Target, the N-terminal domain of co-chaperone DjlA from a Deltaproteobacteria bacterium: MVDRASLAADFMYLTQFGFESAPPKTNPEIVNSMVKAVFSVINGDGKITPRERAWVKGYFATKGYPEDVVDSIDTMQALPVEDIVALMAESILRFGANLLLYDAIRAASADGKYPDGERTSVTRVAAALGVSSNTVTAIEKLVVEEEELLARRVALLFPHGHPNLADRYRR

Starting binder, a minibinder of 82 residues: RRRLTRAERRAERRGQSPRYQELFDALEAAYEALMRALGKNSEEELDEFLEEQEIDLDGATEDQLASFLRQVRAVYKVVAKR

Here is the predicted structure of the unmutated complex.
Amino acid sequence: MVDRASLAADFMYLTQFGFESAPPKTNPEIVNSMVKAVFSVINGDGKITPRERAWVKGYFATKGYPEDVVDSIDTMQALPVEDIVALMAESILRFGANLLLYDAIRAASADGKYPDGERTSVTRVAAALGVSSNTVTAIEKLVVEEEELLARRVALLFPHGHPNLADRYRR
Amino acid sequence: RRRLTRAERRAERRGQSPRYQELFDALEAAYEALMRALGKNSEEELDEFLEEQEIDLDGATEDQLASFLRQVRAVYKVVAKR
């Protein structure tokens, strides 16, 4: 029997990444490393807000990460760039530097802004991981296009508004 | 598509260009050096990571191998200087 969390993760990976199913989350070093890496990149200028922490927590819960790993985000501390790179070293081919940067840029952009401090953090991590500036720019552009698509979808589906819409989508 | 066995992956690599094979070999050597720099020095640990690398690279193109090699080498430089 497939539990609801596994079903949700499979659906999310299919619709978001085109995978037939969610990748397994059985190696605790790898799952903890991905969460810590994304969290550390968005810490930017050394401060993460409760909203950003909640966004990261919700994101990894939706990806089907183990409950104890997701809960650890509540008290998680960010790593400096050199430690992020070392943390990613074992899994760089499996999860890829580009996915890390994509997740980080999306998290940093969650409220409709992409602050300079977080952009600087993304740039530094990308360079240390051997990801070209052209690739980083392409990922940033992709995230903007996805945000624009969401705004158009909201406008089309809720032409008169909706009481639950976030302020940036209100007409 | 089902996951290929180790023997099947080797057979597919033998059918690839000389450049593909050079990139794959360089990537494997670079990844091994990186794992040793991280303190993974037992033969069993290294064999496990190298097999996982082979699986993770299933279906990669020449350009993807070159990109991965660049990334492993960049990460090695950071790790080796710590």

The structures and binding effects described here are all computed; nothing has been measured.

The binder sits against a target helix running from E82 to F95, plus a smaller patch around A128 to V131. Along the helix, V85, A86, A89 and L93 offer a greasy strip. Charge surrounds it: E82, D83 and E90 are acidic, while R94 is basic. The binder covers this surface with its helices 2, 3 and 4. In the starting model, binder L34, L38 and V75 cover target A89, binder E52 and D56 pair with target R94, and binder R82 pairs with target D83.

Each step below changes the best design so far, called the reference.

Step 1: positions 31, 49 and 82

What do Y to L at position 31, F to L at position 49 and R to K at position 82 do together?

Prediction: this set comes out behind the reference, which stays in place. In the reference, binder Y31 hydrogen-bonds to the backbone of target E90 and rests on L93, F49 covers E90, and R82 pairs with D83. The model gives no trustworthy pose for the variant, so its new contacts can't be read. One likely factor is that leucine cannot replace the hydrogen bond from tyrosine's hydroxyl, but the three effects are not separated.

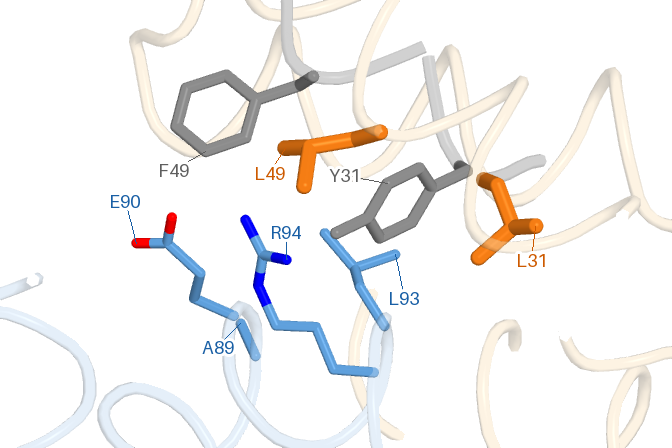
Y to L at position 31 and F to L at position 49, shown with target A89, E90, L93 and R94; old side chains are gray, new ones orange and target residues blue. The close-ups each come from a single predicted structure, whose polar contacts are dashed; some don't hold up in repeat predictions, and the text doesn't count them.

Step 2: positions 53, 55 and 70

How does the design respond to Q to M at position 53, I to V at position 55 and R to A at position 70?

Prediction: a predicted gain, and this design becomes the reference. On helix 3, binder Q53 touches target L93, whereas M53 lies against R94. Position 55 has no steady contact before or after, and R70 gives up only a faint touch on G130. Elsewhere, Q71 gains a hydrogen bond to the backbone of L129, while Y31 loses its bond to E90. Methionine's long, flexible side chain may suit the aliphatic part of R94, though the gain belongs to the set.

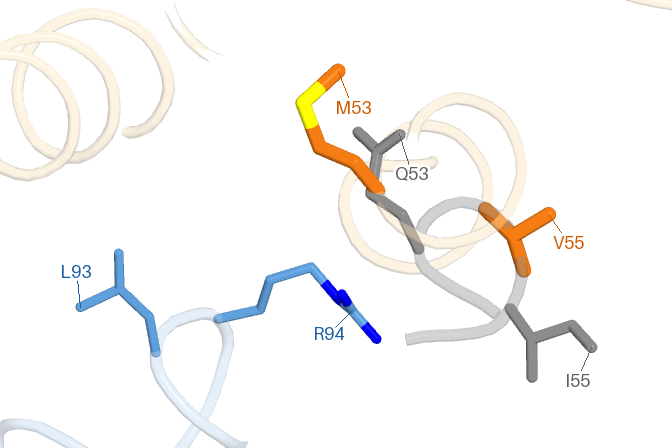
Q to M at position 53 and I to V at position 55, shown with target L93 and R94.

Step 3: positions 35, 78 and 82

Can the interface accept M to N at position 35, V to N at position 78 and R to Y at position 82?

Prediction: the set is predicted to be strongly damaging, and the reference stays. Binder V78, on helix 4, nestles against target E82, V85 and A128. R82, just beyond that helix, pairs with D83 and lies over E82 and A86. M35 makes only faint contact with A89. No reliable pose emerges for the variant. A reasonable inference is that polar asparagine suits the greasy surroundings of V78 poorly, and that tyrosine cannot supply the positive charge of R82.

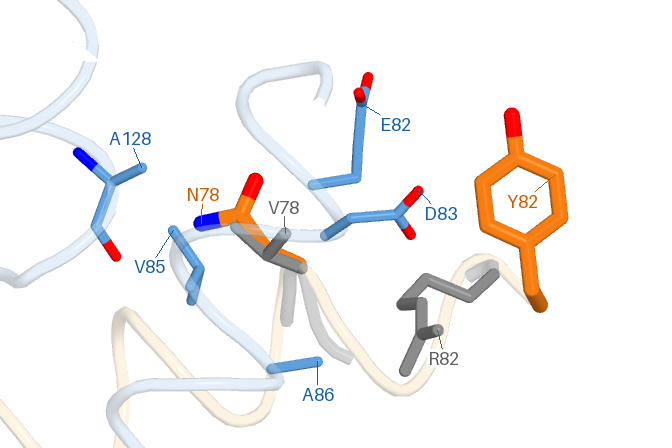
V to N at position 78 and R to Y at position 82, laid onto the earlier design's pose, with target E82, D83, V85, A86 and A128.

Step 4: positions 56, 68 and 78

What follows from D to E at position 56, F to Y at position 68 and V to I at position 78?

Prediction: predicted binding is greatly reduced, so the reference is kept. These are conservative changes, yet binder E56 keeps its contact with target R94 without the salt bridge that D56 makes. Y68 still covers L93 but leaves R94, and I78 holds the same three neighbors as V78. The lost salt bridge may contribute, but the contacts don't fully explain so large a drop.

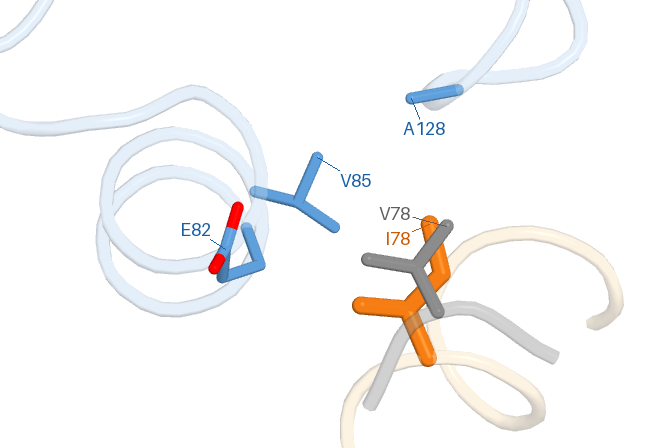
V to I at position 78, shown with target E82, V85 and A128.

Step 5: positions 11 and 68

Would A to E at position 11 and F to K at position 68 help?

Prediction: the pair falls far behind the reference, which remains. Binder position 11, on helix 1, has no steady target contact either way. On helix 4, F68 lies on target L93 and R94; K68 instead hydrogen-bonds to the backbone of I92. Nearby, L34 moves from A89 to L93, and Q71 and V72 gain contacts. The trade of greasy contact for a polar one is clear, but it does not settle why the loss is so large.

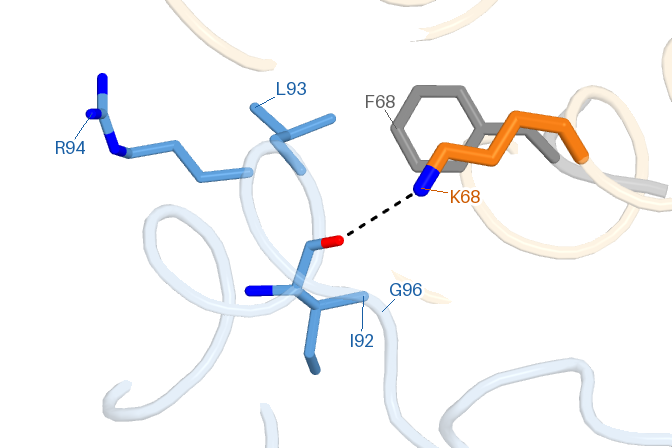
F to K at position 68, shown with target I92, L93, R94 and G96.

Step 6: positions 56, 71 and 74

Is there room for D to N at position 56, Q to K at position 71 and A to M at position 74?

Prediction: a large predicted loss, with the reference unchanged. Binder D56 pairs with target R94. Q71 hydrogen-bonds to the backbone of L129 and rests on G130, while the small A74 lightly meets A127 through G130. The variant has no dependable pose. Methionine is much bulkier than alanine and may crowd this close patch, although the set does not isolate it.

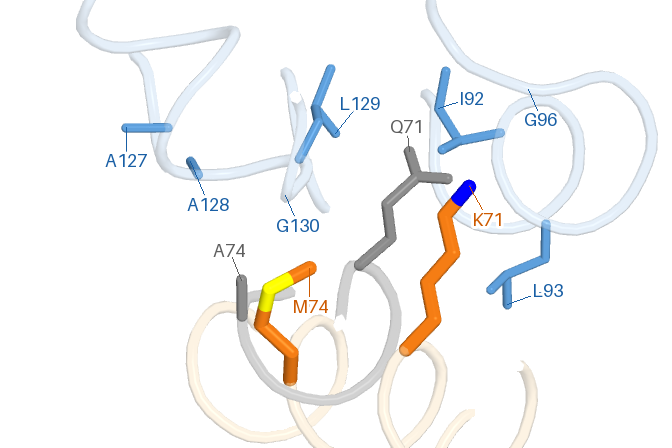
Q to K at position 71 and A to M at position 74, shown with target I92, L93, G96, A127, A128, L129 and G130.

Step 7: positions 31, 35 and 68

What if Y to D at position 31, M to V at position 35 and F to D at position 68 remove much of the bulk here?

Prediction: predicted binding is essentially unchanged, and the reference stays. That is surprising from the contacts: binder Y31 loses a hydrogen bond to target R94, F68 loses L93 and R94, and none of the three new residues has a steady contact. V78, V79 and R82 also lose some of theirs. The contacts don't explain the result, but it suggests that an aromatic ring at position 68 is not indispensable.

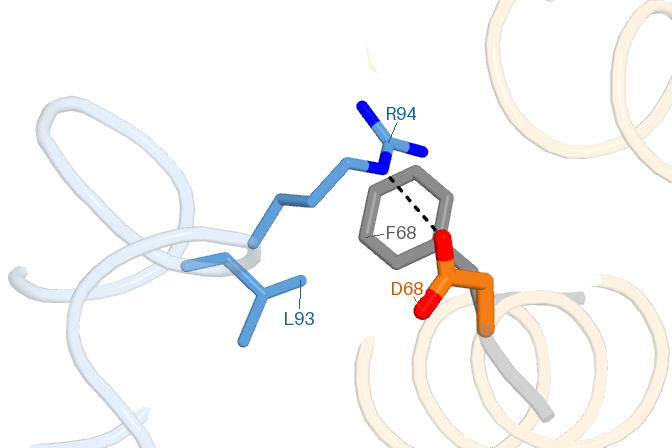
F to D at position 68, shown with target L93 and R94.

Step 8: positions 38 and 53

How do L to A at position 38 and M to F at position 53 fare?

Prediction: they are predicted to be severely damaging, so the reference holds. Binder L38, on helix 2, covers target A86, A89 and E90; A38 reaches none of them steadily. F53 moves from R94 to L93, and Q71 loses its hydrogen bond to L129. The likeliest reading is that alanine is too short to fill the space left by leucine, with F53 as a possible accomplice.

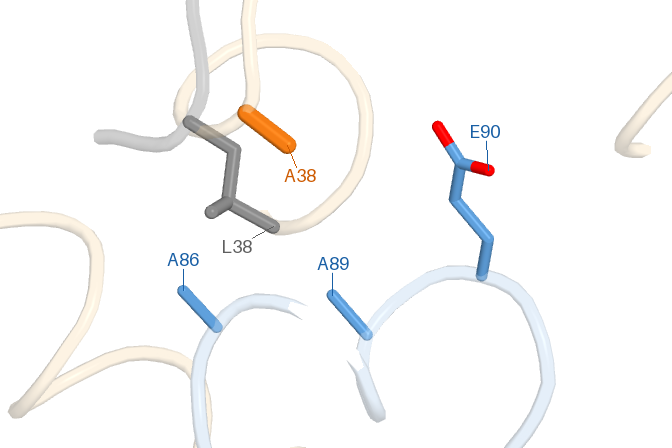
L to A at position 38, shown with target A86, A89 and E90.

Step 9: positions 52, 71 and 82

Do E to I at position 52, Q to L at position 71 and R to H at position 82 preserve the interface?

Prediction: this trio ends up far behind in the prediction, and the reference is retained. Binder E52 pairs with target R94, Q71 hydrogen-bonds to the backbone of L129, and R82 pairs with D83. The variant's pose is too uncertain to interpret. Isoleucine and leucine cannot make those polar contacts, which plausibly hurts, but the shares are unknown.

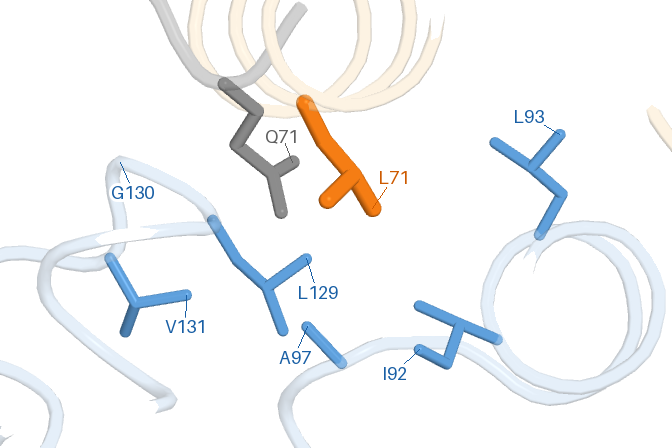
Q to L at position 71, shown with target I92, L93, A97, L129, G130 and V131.

Step 10: positions 38, 52 and 68

What is the effect of L to V at position 38, E to S at position 52 and F to W at position 68?

Prediction: predicted binding is reduced, and the reference does not move. Binder V38 only grazes target A89 and E90, where L38 covers them and A86. S52 keeps a hydrogen bond to R94 but not the salt bridge, and W68 holds L93 while losing R94. Shorter reach at position 38 and lost charge at 52 both fit the decline.

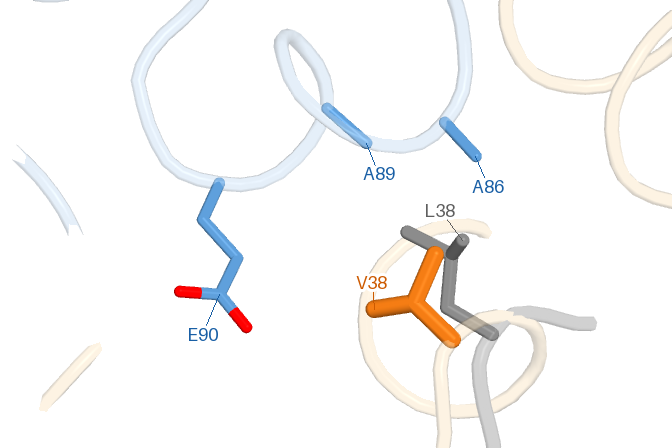
L to V at position 38, shown with target A86, A89 and E90.

Step 11: positions 16, 50 and 56

Does the design notice Q to R at position 16, L to G at position 50 and D to N at position 56?

Prediction: the set is predicted to be tolerated, with no real change, and the reference stays. Positions 16 and 50 have no steady target contact. Binder N56 swaps the salt bridge with target R94 for a hydrogen bond to that residue's backbone. This polar replacement may partly compensate for the lost charge pair.

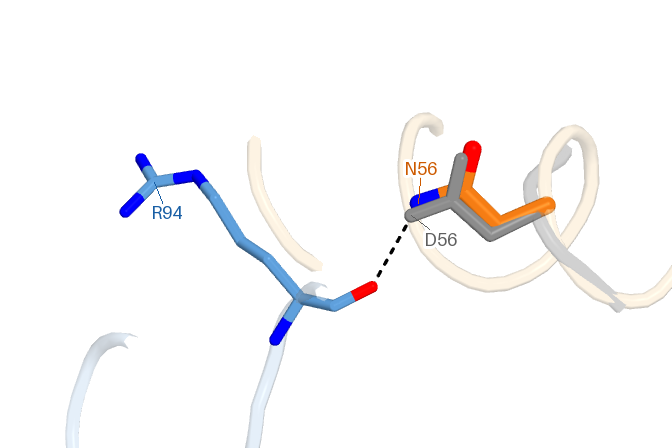
D to N at position 56, with the old binder laid onto the new pose and target R94 drawn.

Step 12: positions 16, 38 and 68

What happens when Q to R at position 16, L to R at position 38 and F to K at position 68 are combined?

Prediction: the combination comes out ahead and becomes the reference. Binder R38 pairs with target E29 and E90 while still lying over A89, E90 and L93. K68 hydrogen-bonds to the backbone of L93 and rests on G96, and F49 now meets L93 and R94. R16 makes no steady contact. Arginine's length and positive charge suit a spot beside acidic E90, a probable reason for the gain, though the three substitutions arrive together.

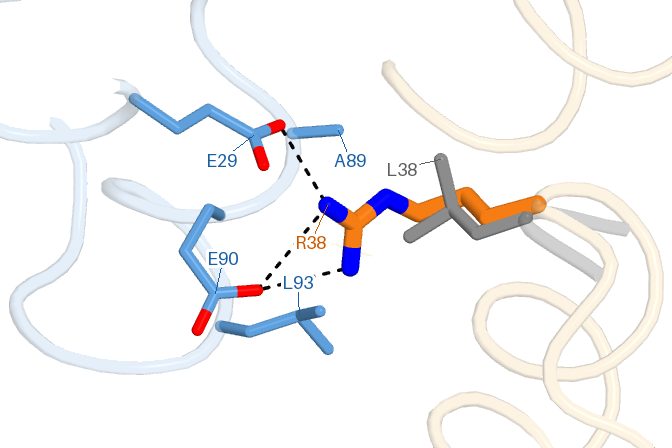
L to R at position 38, with the old binder laid onto the new pose and target E29, A89, E90 and L93 drawn.

Step 13: positions 49, 68 and 80

Can F to E at position 49, K to V at position 68 and A to K at position 80 improve on that?

Prediction: a predicted loss, leaving the reference as it is. Binder F49 touches target L93 and R94, but E49 has no steady contact, even with basic R94 nearby. V68 gives up the hydrogen bond to the backbone of L93 and merely skims that residue. Position 80 stays out of contact. Losing the aromatic surface at 49 is a plausible cause, not an isolated one.

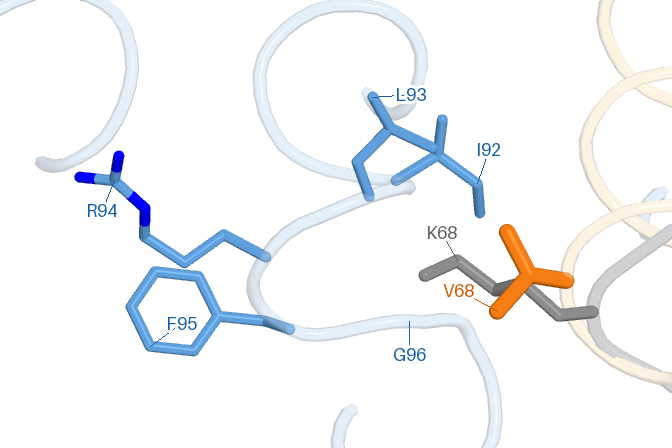
K to V at position 68, shown with target I92, L93, R94, F95 and G96.

Step 14: positions 58 and 68

Is the lysine needed, given D to A at position 58 and K to L at position 68?

Prediction: the two substitutions leave predicted binding about level, and the reference is kept. Binder L68 loses the hydrogen bond to target L93 and only lightly meets I92 and G96. Position 58 is out of contact throughout. A new salt bridge between binder K40 and target E90 may offset the loss.

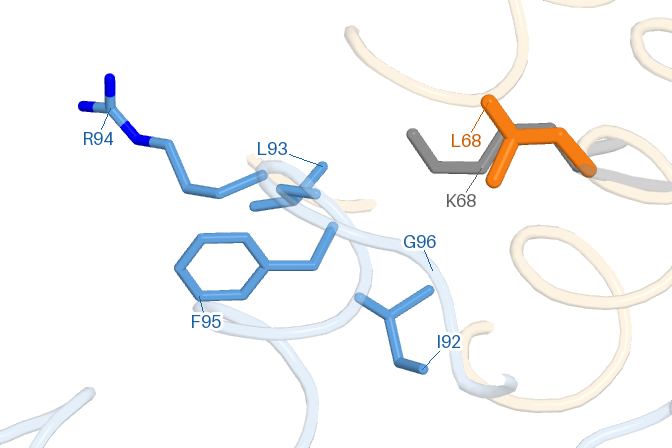
K to L at position 68, shown with target I92, L93, R94, F95 and G96.

Step 15: positions 35 and 79

What do M to Q at position 35 and V to L at position 79 bring?

Prediction: the pair is predicted to be strongly advantageous and becomes the reference. Binder V79 has only light contact with target A86 and A89; L79 settles firmly against A89. Q35 loses a faint touch on L93. Around them, A30 gains L93 and M53 gains R94, while R38 drops E29. Leucine's extra size plausibly fills the greasy strip better, but Q35's share is unknown.

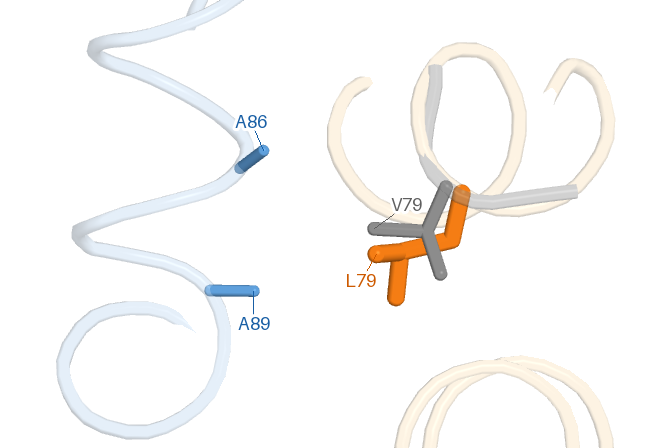
V to L at position 79, shown with target A86 and A89.

Step 16: positions 75 and 81

Does more bulk still help, with V to I at position 75 and K to H at position 81?

Prediction: it lands far behind, and the reference stands. Binder V75 touches target A89, I92 and L93; I75 keeps I92 but trades the others for V85 and L129. H81 loses a faint contact with E82. The larger side chain may fit this spot less well, though position 81 changes too.

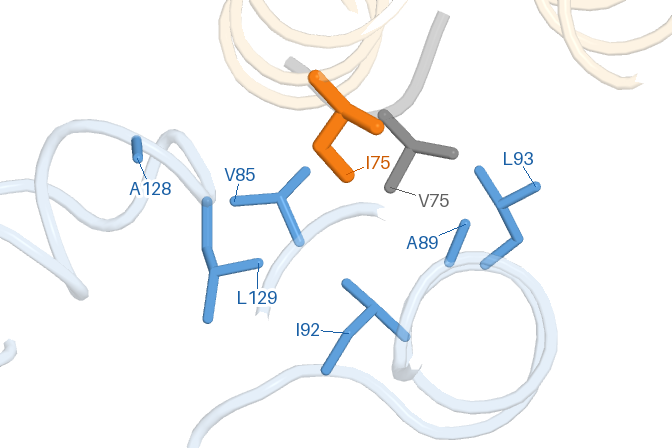
V to I at position 75, shown with target V85, A89, I92, L93, A128 and L129.

Step 17: positions 34, 38 and 52

How well do L to I at position 34, R to Y at position 38 and E to I at position 52 serve the interface?

Prediction: predicted binding drops sharply, and the reference is unchanged. Binder R38 loses its salt bridge with target E90, leaving Y38 with a slight touch on A89. I52 still lies against R94 but cannot pair with its charge, and I34 shifts from E90 to L93. A new salt bridge from D56 to R94 evidently does not make up the difference. The loss of two charge pairs is the natural suspect.

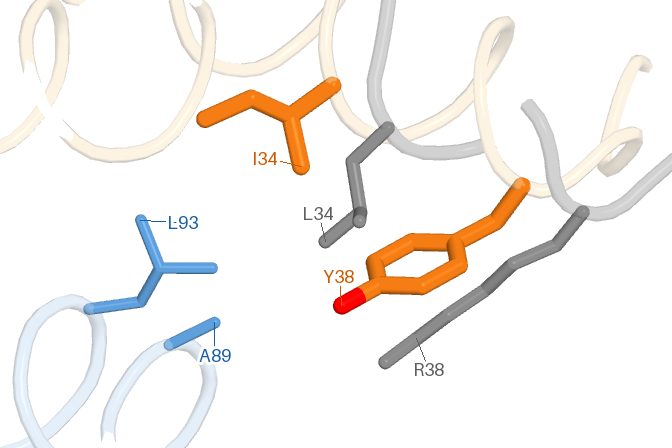
L to I at position 34 and R to Y at position 38, with the old binder laid onto the new pose and target A89 and L93 drawn.

The final design

The best design is the one from step 15, predicted to be far better than the start: RRRLTRAERRAERRGRSPRYQELFDALEAAYEALQRARGKNSEEELDEFLEEMEVDLDGATEDQLASKLAQVRAVYKVLAKR

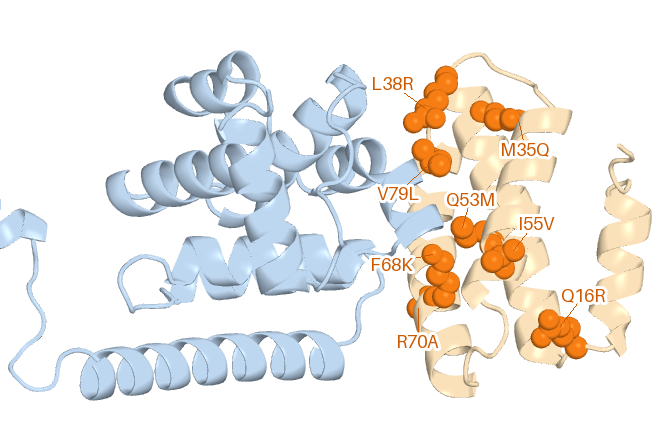
The whole final complex, with the target pale blue, the binder pale orange and side chains that differ from the start as orange spheres.

What this target wants from a binder

The predictions favor a greasy core with charges matched around it. Against target A89, I92 and L93, valine at binder position 75 and leucine at 79 look well sized. Valine also serves at 78, near V85 and A86; asparagine and isoleucine there both appear in losing sets. Small alanine at 74 suits the patch by L129.

At position 38, favor a long, basic side chain that can pair with E90. Alanine, valine and tyrosine all appear in sets that fall behind. Keep glutamate at 52 for R94, and arginine at 82 for D83: every replacement tried at either position sits in a losing set. An aromatic at 49 and glutamine at 71 have similar support. These are patterns across combined substitutions, not isolated proofs.

Position 68 is more forgiving. Lysine appears in both a winning and a losing set, while aspartate and leucine each appear in a neutral one, so its partners seem to matter. Position 56 is also less clear-cut, since asparagine is tolerated in one set but not another.

Avoid shortening the side chain at 38, giving up the charge pairs at 52 and 82, or assuming that extra bulk always helps: it accompanies a gain at 79 but losses at 74 and 75.